# Fitting a nanobody to an acidic helical surface

A surface that mixes hydrocarbon with negative charge poses a chemical problem: a binder must cover the greasy side chains without leaving nearby carboxylates short of water or other partners. This site, on a DUF1048 domain-containing protein from Paenibacillus, is such a surface, with leucines set among aspartates and glutamates along its helices.

Target sequence: MTLRDIFEGKKKWRAHVARVKALPREYQTVYAEIQKYLFKAGPAEVTEGNDLLAGILDLFEEGAGMGKGVLEVTGRDVAAFCDDLIKESSL

Starting nanobody: QVQLVESGGGLVQAGGSLKVSCAASGRPFRLLYRAWFRQAPGKEREFVSGISILGSTVYADSVKGRFTISRDNTKNTVSLQMDSLKPEDTAVYYCAAQPSSSGGGWSEAAFAYWGQGTQVTVSS

Folding the sequences together gives this model.
Amino acid sequence: MTLRDIFEGKKKWRAHVARVKALPREYQTVYAEIQKYLFKAGPAEVTEGNDLLAGILDLFEEGAGMGKGVLEVTGRDVAAFCDDLIKESSL
Amino acid sequence: QVQLVESGGGLVQAGGSLKVSCAASGRPFRLLYRAWFRQAPGKEREFVSGISILGSTVYADSVKGRFTISRDNTKNTVSLQMDSLKPEDTAVYYCAAQPSSSGGGWSEAAFAYWGQGTQVTVSS
């Protein structure tokens, strides 16, 4: 691991956190629940879990920009939403 | 990673219709921005149409009103319905996917995953 790798990882993490904080409050709440859920039930590989969270953030930014409520984007069963994404990611 | 396979190309008369499709495997397909690009002989590859994660569509001016992009997340496919075809639409059509909006936009440089292309030929 090089100093460049450390700085690049830290920069990506800060950018990601900033994007989450810019979401409407209801999206931030569900995102936090998803993050906890994926830590327990998600992909074993950290990079696969991070890729999934990045995609979910993209989805949430799109939904919020369209004026949709967070449950319109995920469905009412957020755990089922996560389970479907986990299944799809495993191929 | 992500693999994209186009199908449905062929030869069609001017004024006719054709549908090209793109099957994806790999990452969750419904979390991918999907697009069609095309490359005519002697020209650079150009954006044709794109569809966002939630289904918002974008079209190049040259195809607007004639082409319709759609996605079917249950089949992991993106399709391009091409109506009122013109000889100028003759090209190799490429399916592309972008796993994160952090690459930005509908520019060719933003897309990480590409199919091998399917030939569409419109005869006059």
């Amino acid at each position: 691991m090089t100093l460049r790798d450390i700085f690049e990882g830290k920069k990506k993490w800060r950018a990601h956190v900033a994007r989450v904080k810019a979401l409407p409050r209801e999206y931030q709440t569900v995102y936090a629940e998803i993050q906890k859920y994926l830590f327990k039930a998600g992909p074993a590989e950290v990079t696969e879990g991070n890729d999934l969270l990045a995609g979910i953030l993209d989805l949430f930014e799109e939904g919020a920009g369209m004026g949709k409520g967070v449950l319109e984007v995920t469905g009412r069963d957020v755990a089922a939403f996560c389970d479907d994404l986990i299944k799809e990611s495993s191929l | 990673q992500v693999q994209l396979v186009e199908s449905g190309g062929g030869l069609v008369q001017a004024g006719g219709s054709l549908k090209v499709s793109c099957a994806a495997s790999g990452r969750p397909f419904r979390l991918l921005y999907r697009a069609w690009f095309r490359q005519a002989p002697g020209k650079e590859r150009e954006f044709v149409s794109g569809i966002s994660i939630l289904g918002s569509t974008v079209y190049a001016d040259s195809v607007k009103g004639r082409f319709t992009i759609s996605r079917d997340n249950t089949k992991n496919t993106v399709s391009l319905q091409m109506d009122s075809l013109k000889p100028e639409d003759t090209a190799v059509y490429y399916c592309a996917a972008q796993p994160s909006s952090s690459g930005g936009g509908w520019s060719e440089a933003a897309f990480a995953y590409w199919g091998q292309g399917t030939q569409v030929t419109v005869s006059s």

Numbering runs sequentially along each chain and follows no antibody scheme. At the outset, the binder's CDR1 loop lies against target Leu59, Leu85 and Glu88, CDR2 gathers around target Leu59 and Glu62, and CDR3 reaches target Asp58. All complexes here are computer models, and all outcomes are predicted from them rather than measured.

Each mutant is made from, and compared with, the working design, meaning the best binder so far.

## Mutant 1: p.Ile53Leu

In CDR2, Ile53 rests against target Asp58 and Leu59 while its backbone hydrogen-bonds to target Glu62. With leucine in its place, predicted affinity increases, and the edit is carried forward.

Leu53 keeps the same partners. Moving the side-chain branch one carbon away from the backbone probably lets the same amount of hydrocarbon fit more comfortably.

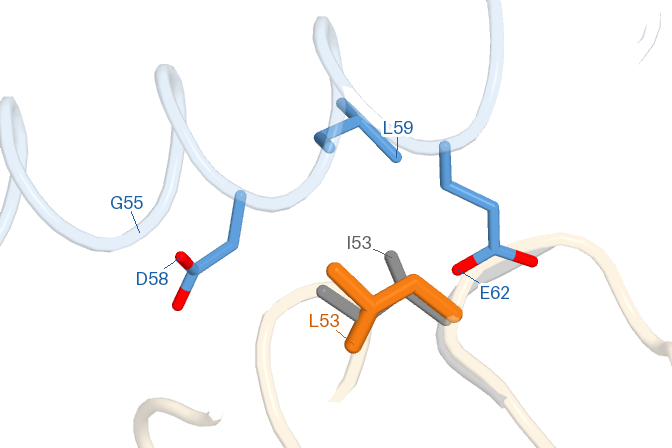
The p.Ile53Leu edit, with the old side chain gray, the new one orange, and target Gly55, Asp58, Leu59 and Glu62 blue. Dashes in these pictures mark polar contacts in a single prediction; the text counts only contacts that most of the models share.

## Mutant 2: p.Phe29Asp, p.Leu54Arg, p.Ser102Tyr

Phe29 in CDR1 grazes target Glu88, Leu54 in CDR2 nestles against target Leu59, Glu62 and Met66, and Ser102 in CDR3 has no lasting partner. The mutant comes out far behind in the prediction and is dropped.

The model cannot place it reliably. Putting charge where Leu54 meets hydrocarbon is a plausible cause, though the edits are not separated here.

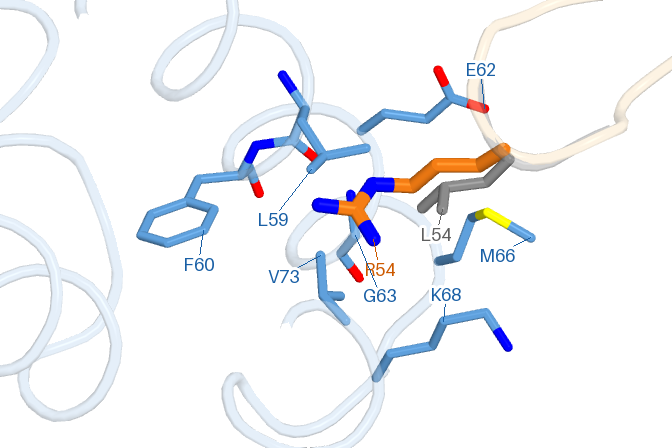
The p.Leu54Arg edit, overlaid on the earlier design's pose near target Leu59, Glu62 and Met66.

## Mutant 3: p.Ser56Thr, p.Pro99Arg, p.Ser100Ala

Ser56 in CDR2 skims target Glu62 and Met66. In CDR3, Pro99 brushes target Asp58 and Ser100 hydrogen-bonds to it. The modelled interface improves, so all three edits enter the working design.

Arg99 forms a salt bridge with target Asp58, Ala100 rests against that aspartate, and binder Ser101 gains a hydrogen bond to it. Thr56 stays peripheral, while binder Pro28 loses contact with target Leu85. The new charge pair may drive the gain, but no edit can be credited alone.

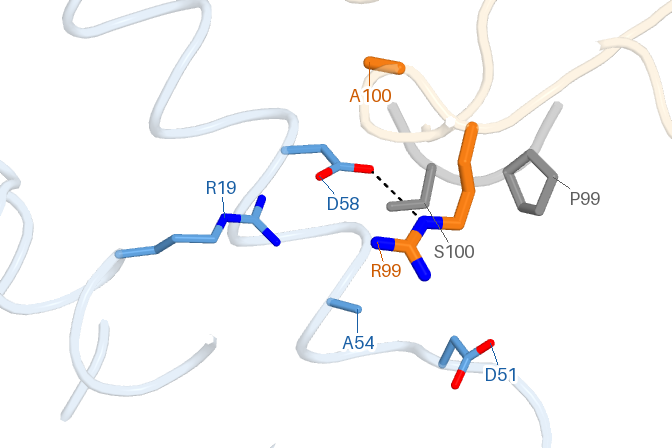
The p.Pro99Arg and p.Ser100Ala edits beside target Arg19, Asp51, Ala54 and Asp58.

## Mutant 4: p.Arg30Tyr

Arg30 in CDR1 makes salt bridges with target Asp84 and Glu88 and leans on target Leu85. Tyrosine is expected to reduce affinity, so arginine stays.

Tyr30 still meets Leu85, and binder Arg99 picks up target Ala54, but the salt bridges from position 30 vanish. A neutral ring apparently replaces arginine's packing without making up for its charge.

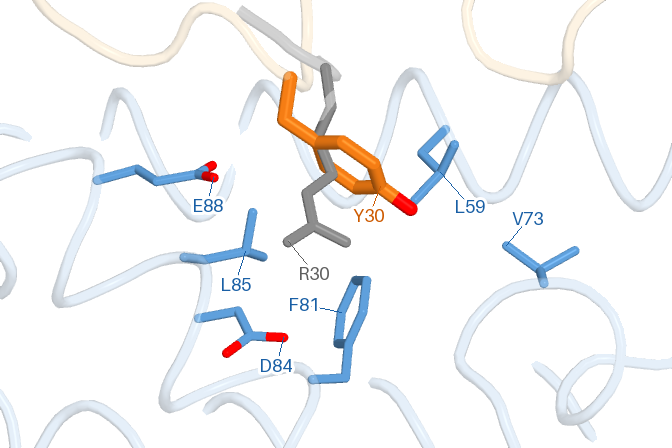
The p.Arg30Tyr edit near target Asp84, Leu85 and Glu88.

## Mutant 5: p.Leu31Met

Leu31 in CDR1 covers a nonpolar patch formed by target Gly55, Leu59 and Leu85. By the model, the methionine version is less likely to bind, and it is set aside.

Met31 keeps those contacts and adds target Ile56, so lost contacts do not explain the result. Its more flexible chain may cost more to hold still, or fill the patch less snugly.

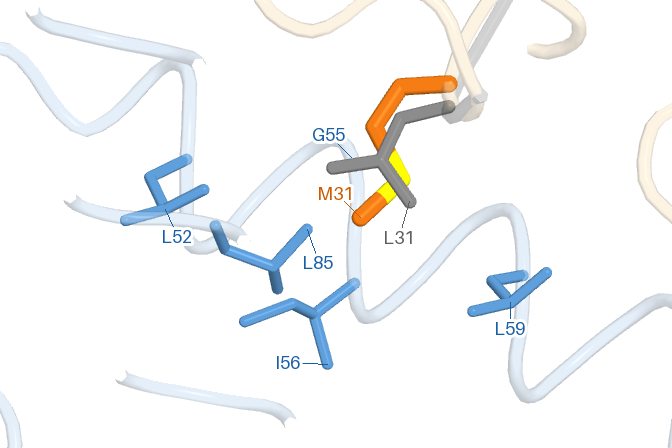
The p.Leu31Met edit among target Gly55, Ile56, Leu59 and Leu85.

## Mutant 6: p.Arg27Ser, p.Gly55Arg, p.Ser101Asp

Arg27 in CDR1 lightly touches target Glu88 and Ser89, the binder's Gly55 grazes target Glu62, and Ser101 hydrogen-bonds to target Asp58. Predicted affinity decreases sharply, and none of the edits is kept.

Ser27 and Arg55 remain marginal, and Asp101 loses the hydrogen bond, although binder Arg99 gains a salt bridge with target Asp51. Repulsion between Asp101 and target Asp58 could contribute, as could the loss of glycine's backbone freedom in CDR2.

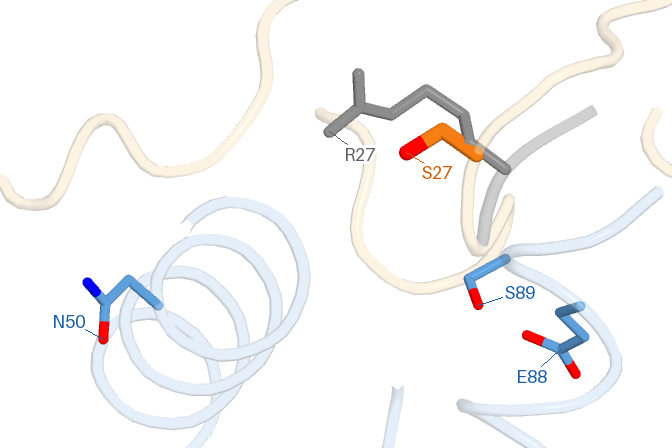
The p.Arg27Ser edit with target Asn50, Glu88 and Ser89.

## Mutant 7: p.Arg27Asn, p.Leu53Ile, p.Ser101Arg

Arg27 skirts target Glu88 and Ser89, Leu53 engages target Asp58, Leu59 and Glu62, and Ser101 bonds to Asp58. The modelled interface deteriorates badly, leaving the working design unchanged.

Asn27 only brushes target Asp51 and Ser89, and Ile53 retains leucine's partners. Arg101 presses against target Arg19, bringing positive charges together. That repulsion may add to the cost of undoing the edit from mutant 1.

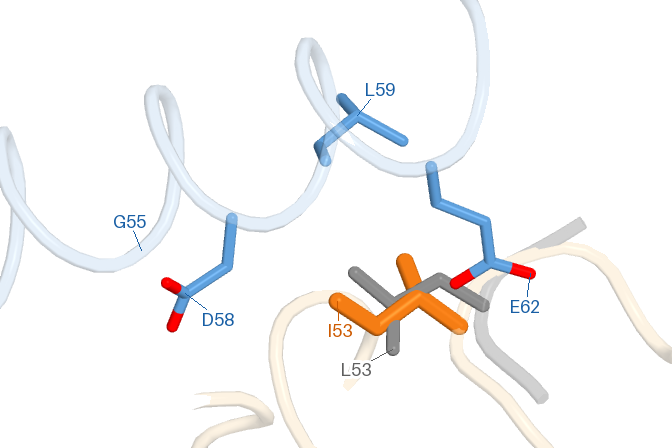
The p.Leu53Ile edit against target Asp58, Leu59 and Glu62.

## Mutant 8: p.Ser101Tyr

Ser101, with its hydrogen bond to target Asp58, now changes alone. The prediction is about level, and serine is retained.

Tyr101 gives up the bond and lies against target Arg19. One interaction may offset the other, which suggests that this hydrogen bond is replaceable.

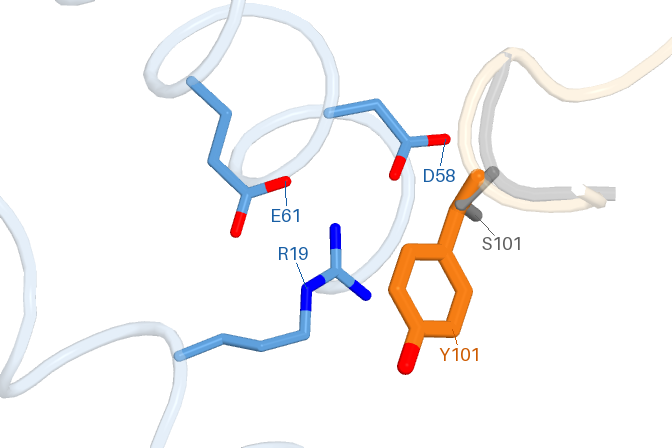
The p.Ser101Tyr edit with target Arg19, Asp58 and Glu61.

## Mutant 9: p.Leu53Val

Leu53 spans target Asp58 and Leu59, with its backbone bonded to target Glu62. Valine is expected to reduce affinity greatly and is not adopted.

Val53 holds on to Leu59 alone, and binder Ser101 also loses its bond to Asp58. The shorter side chain probably fails to seat the loop where its backbone can meet Glu62.

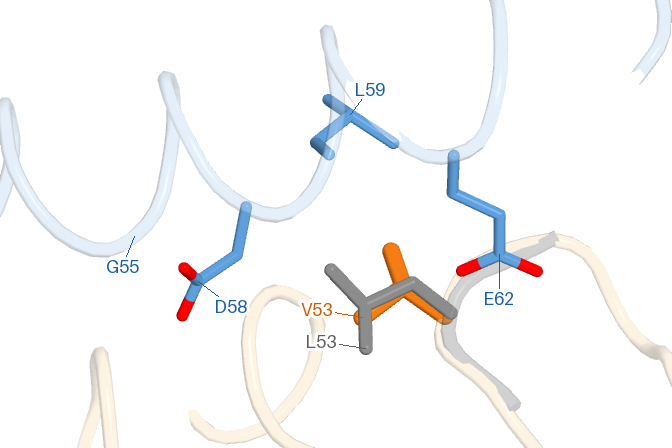
The p.Leu53Val edit beside target Asp58, Leu59 and Glu62.

## Mutant 10: p.Ser52Thr

Ser52 in CDR2 hydrogen-bonds to target Glu62. Threonine comes out ahead in the prediction and joins the working design.

Thr52 makes the same bond, so the contacts leave the gain unexplained. Its extra methyl group may help hold the hydroxyl in a useful orientation.

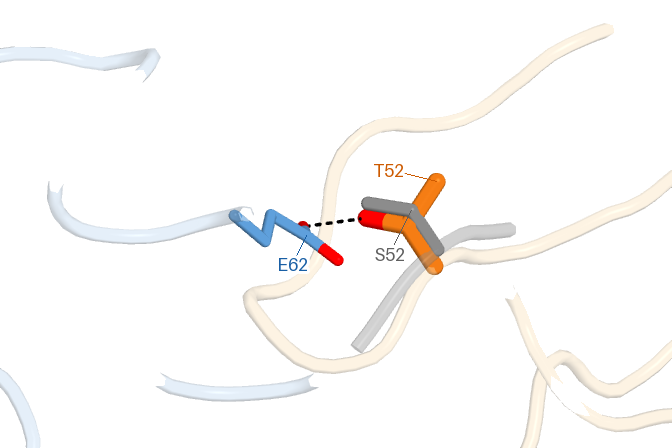
The p.Ser52Thr edit next to target Glu62.

## Mutant 11: p.Leu54Arg

Leu54 sits among target Leu59, Glu62, Met66 and Lys68, and its backbone bonds to Glu62. With arginine here, the model finds the nanobody far less likely to bind. Leucine stays.

No dependable binding geometry emerges, as in mutant 2, and this time the arginine is the sole change. Even on an acidic target, a positive group seems ill suited to a spot lined by leucine, methionine and lysine.

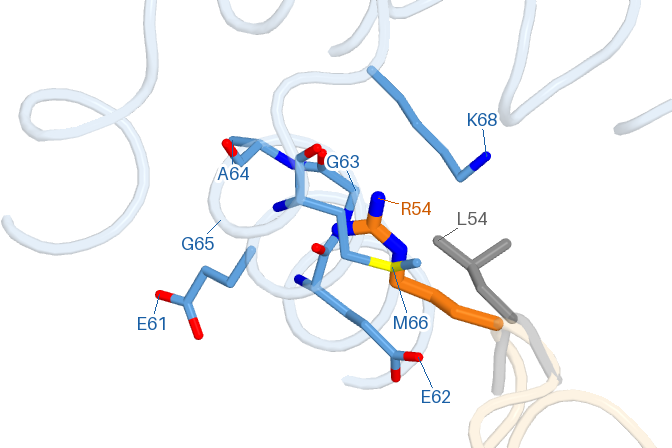
The p.Leu54Arg edit, superimposed on the earlier design's pose near target Glu62, Met66 and Lys68.

## Mutant 12: p.Thr52His, p.Leu53Thr, p.Arg99Tyr

Thr52 and the Leu53 backbone bond to target Glu62, and the leucine side chain meets target Asp58 and Leu59. Arg99 pairs with target Asp51 and Asp58, close to the like charge of target Arg19. Predicted affinity falls steeply, and the mutant is discarded.

Its placement is too uncertain to assign contacts. Removing a hydroxyl, a well-fitted leucine and a positive charge together may weaken CDR2 and CDR3 at once.

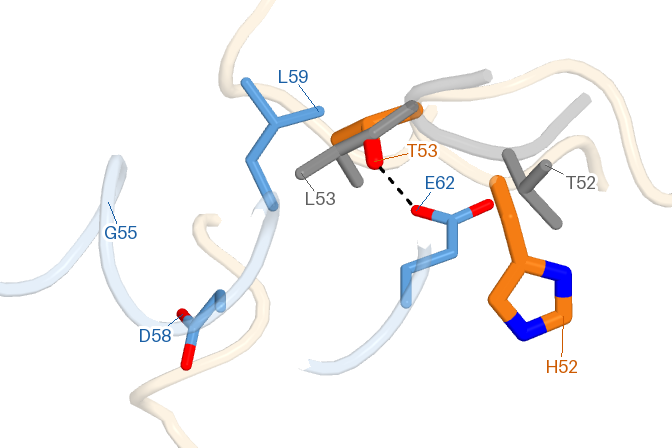
The p.Leu53Thr and p.Thr52His edits with target Asp58, Leu59 and Glu62.

## Mutant 13: p.Arg27Asn, p.Pro28Glu, p.Leu31Phe

Within CDR1, Arg27 grazes target Asp51, Glu88 and Ser89, Pro28 rests on the latter two, and Leu31 covers target Gly55, Ile56, Leu59 and Leu85. This combination falls behind in the prediction and is not kept.

Asn27 settles against Glu88 and Ser89, bonding to the Glu88 backbone. Phe31 adds target Leu52, and binder Leu53 gains packing with target Glu62. However, Glu28 finds no stable partner, and binder Ser101 loses its bond to target Asp58. Trading a rigid proline for an acid near Glu88 may hurt, as may the ring's bulk.

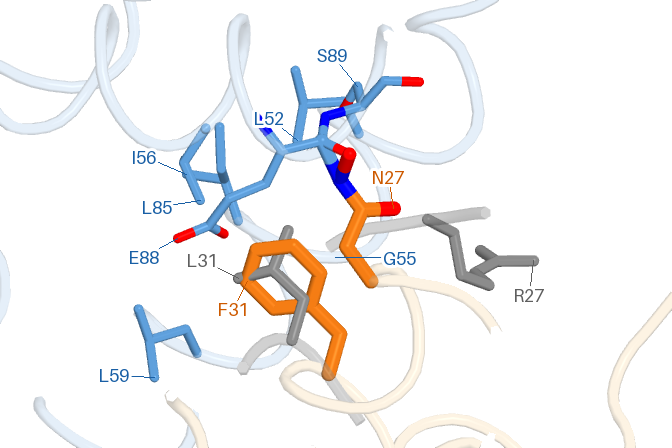
The p.Leu31Phe and p.Arg27Asn edits near target Leu52, Leu59, Leu85, Glu88 and Ser89.

## Mutant 14: p.Thr52Arg

Thr52 offers a hydrogen bond to target Glu62. Arginine leaves predicted affinity essentially unchanged, so threonine remains.

Arg52 lies along Glu62 and forms a salt bridge, and the binder shifts. Its Arg27 gains target Leu91 and its Phe29 gains target Glu88 and Ser89, while Pro28 leaves Ser89 and Ser101 loses its bond to target Asp58. The gains and losses appear to cancel.

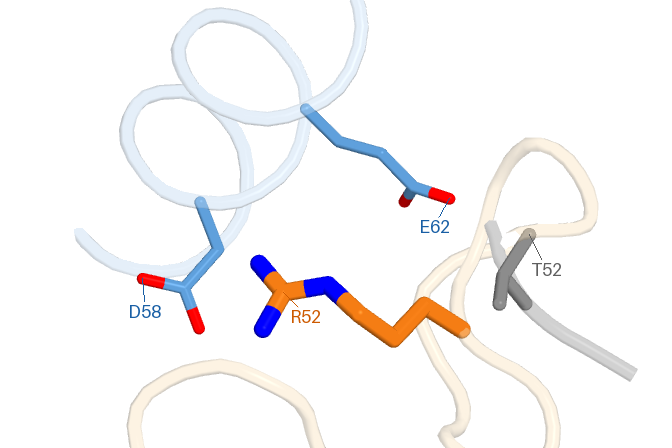
The p.Thr52Arg edit beside target Asp58 and Glu62.

## Mutant 15: p.Ser107Gly

Ser107 in CDR3 has no persistent contact with the target. By the model, the mutant is about as likely to bind, and the working design stands.

Gly107 has no partner either, consistent with a position outside the interface.

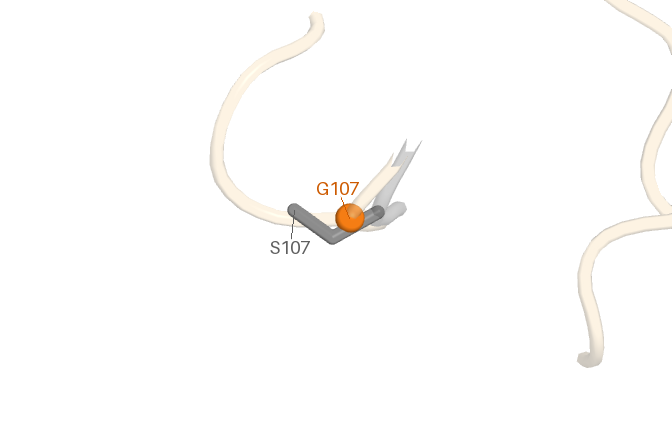
The p.Ser107Gly edit, with no target residue near enough to draw.

## Mutant 16: p.Leu31Gln, p.Leu54Tyr, p.Thr56Arg

Leu31 occupies the patch around target Leu59 and Leu85, Leu54 meets target Leu59, Glu62, Met66 and Lys68, and Thr56 skims Glu62 and Met66. Together the edits are expected to reduce affinity severely, and all are dropped.

The model settles on no trustworthy complex. A likely reason is that both leucines give way to more polar side chains, though each edit's share is unknown.

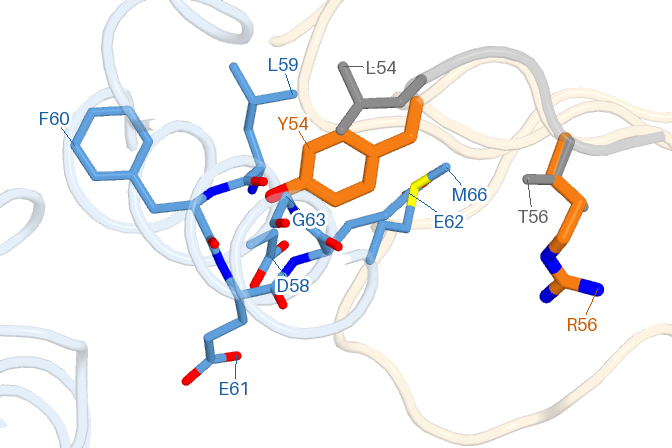
The p.Leu54Tyr and p.Thr56Arg edits, overlaid on the earlier design's pose near target Leu59, Glu62 and Met66.

## Mutant 17: p.Leu54Phe

Leu54, tucked against target Leu59, Glu62, Met66 and Lys68, becomes an aromatic residue. The modelled interface deteriorates, and leucine is retained.

Phe54 preserves those contacts and the backbone bond and also reaches target Gly63 and Val73, while binder Leu53 gains packing with Glu62. The wider footprint does not explain the decline. The ring may fit less comfortably than leucine, while being easier to accommodate than arginine's charge.

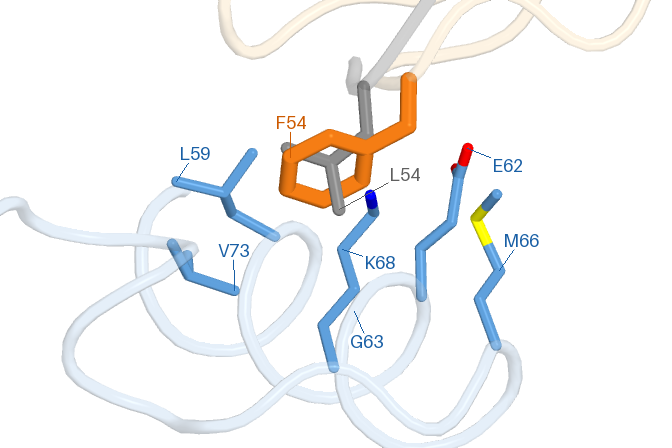
The p.Leu54Phe edit among target Leu59, Glu62, Gly63, Met66, Lys68 and Val73.

## Mutant 18: p.Leu53Tyr

Leu53 contacts target Asp58 and Leu59 and bonds through its backbone to target Glu62. Tyrosine comes out far behind in the prediction and is not carried forward.

Tyr53 keeps only Leu59, although binder Thr52 now presses against Glu62. As with valine, the backbone bond disappears, suggesting that a side chain either too large or too small unseats the loop.

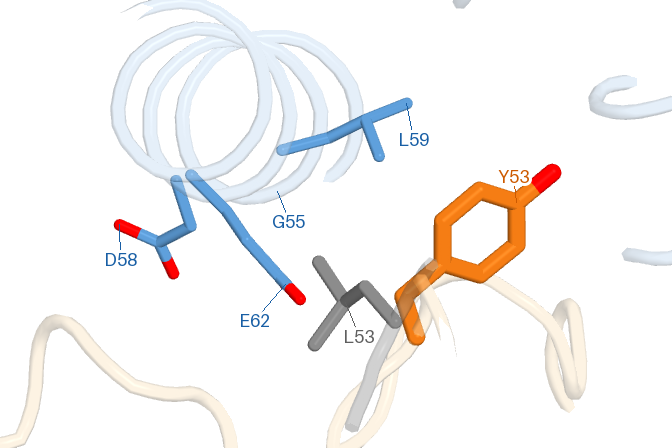
The p.Leu53Tyr edit near target Asp58, Leu59 and Glu62.

## The resulting design

The best design overall is mutant 10, which carries p.Ser52Thr, p.Ile53Leu, p.Ser56Thr, p.Pro99Arg and p.Ser100Ala. It comes out far ahead of the starting nanobody in the prediction, and its interface is modelled with confidence.

Final sequence: QVQLVESGGGLVQAGGSLKVSCAASGRPFRLLYRAWFRQAPGKEREFVSGITLLGTTVYADSVKGRFTISRDNTKNTVSLQMDSLKPEDTAVYYCAAQRASSGGGWSEAAFAYWGQGTQVTVSS

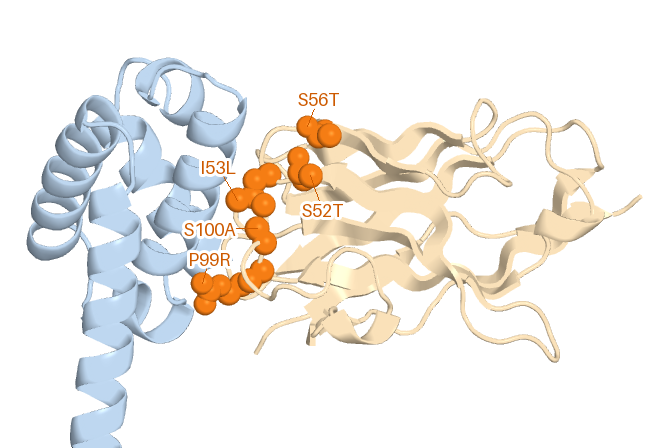
The whole final complex, with the target pale blue, the binder pale orange, and side chains that differ from the start as orange spheres.

## What this target wants from a binder

The predictions favor a core of leucines at binder positions 31, 53 and 54, all converging on target Leu59. Shape seems to matter alongside hydrophobicity: leucine outperforms methionine at 31, isoleucine, valine and tyrosine at 53, and phenylalanine at 54. Touching more target residues does not by itself raise predicted affinity.

Around that core, the predictions favor partners for the target's acids. Binder Arg30 pairs with target Asp84 and Glu88. Binder Arg99, which arrives together with Thr56 and Ala100, pairs with target Asp51 and Asp58. Target Glu62 takes hydrogen bonds from the binder backbone at 53 and 54 and from position 52, where threonine beats serine and arginine does about as well as threonine.

There is some latitude at the edges, where the binder tolerates tyrosine at 101 and glycine at 107. The clearest things to avoid, by the model, are arginine at 54, a smaller or much bulkier side chain at 53, and loss of the charge at 30. Charged residues at 101 and polar replacements for the core leucines also deserve caution, although much of that evidence comes from combined edits.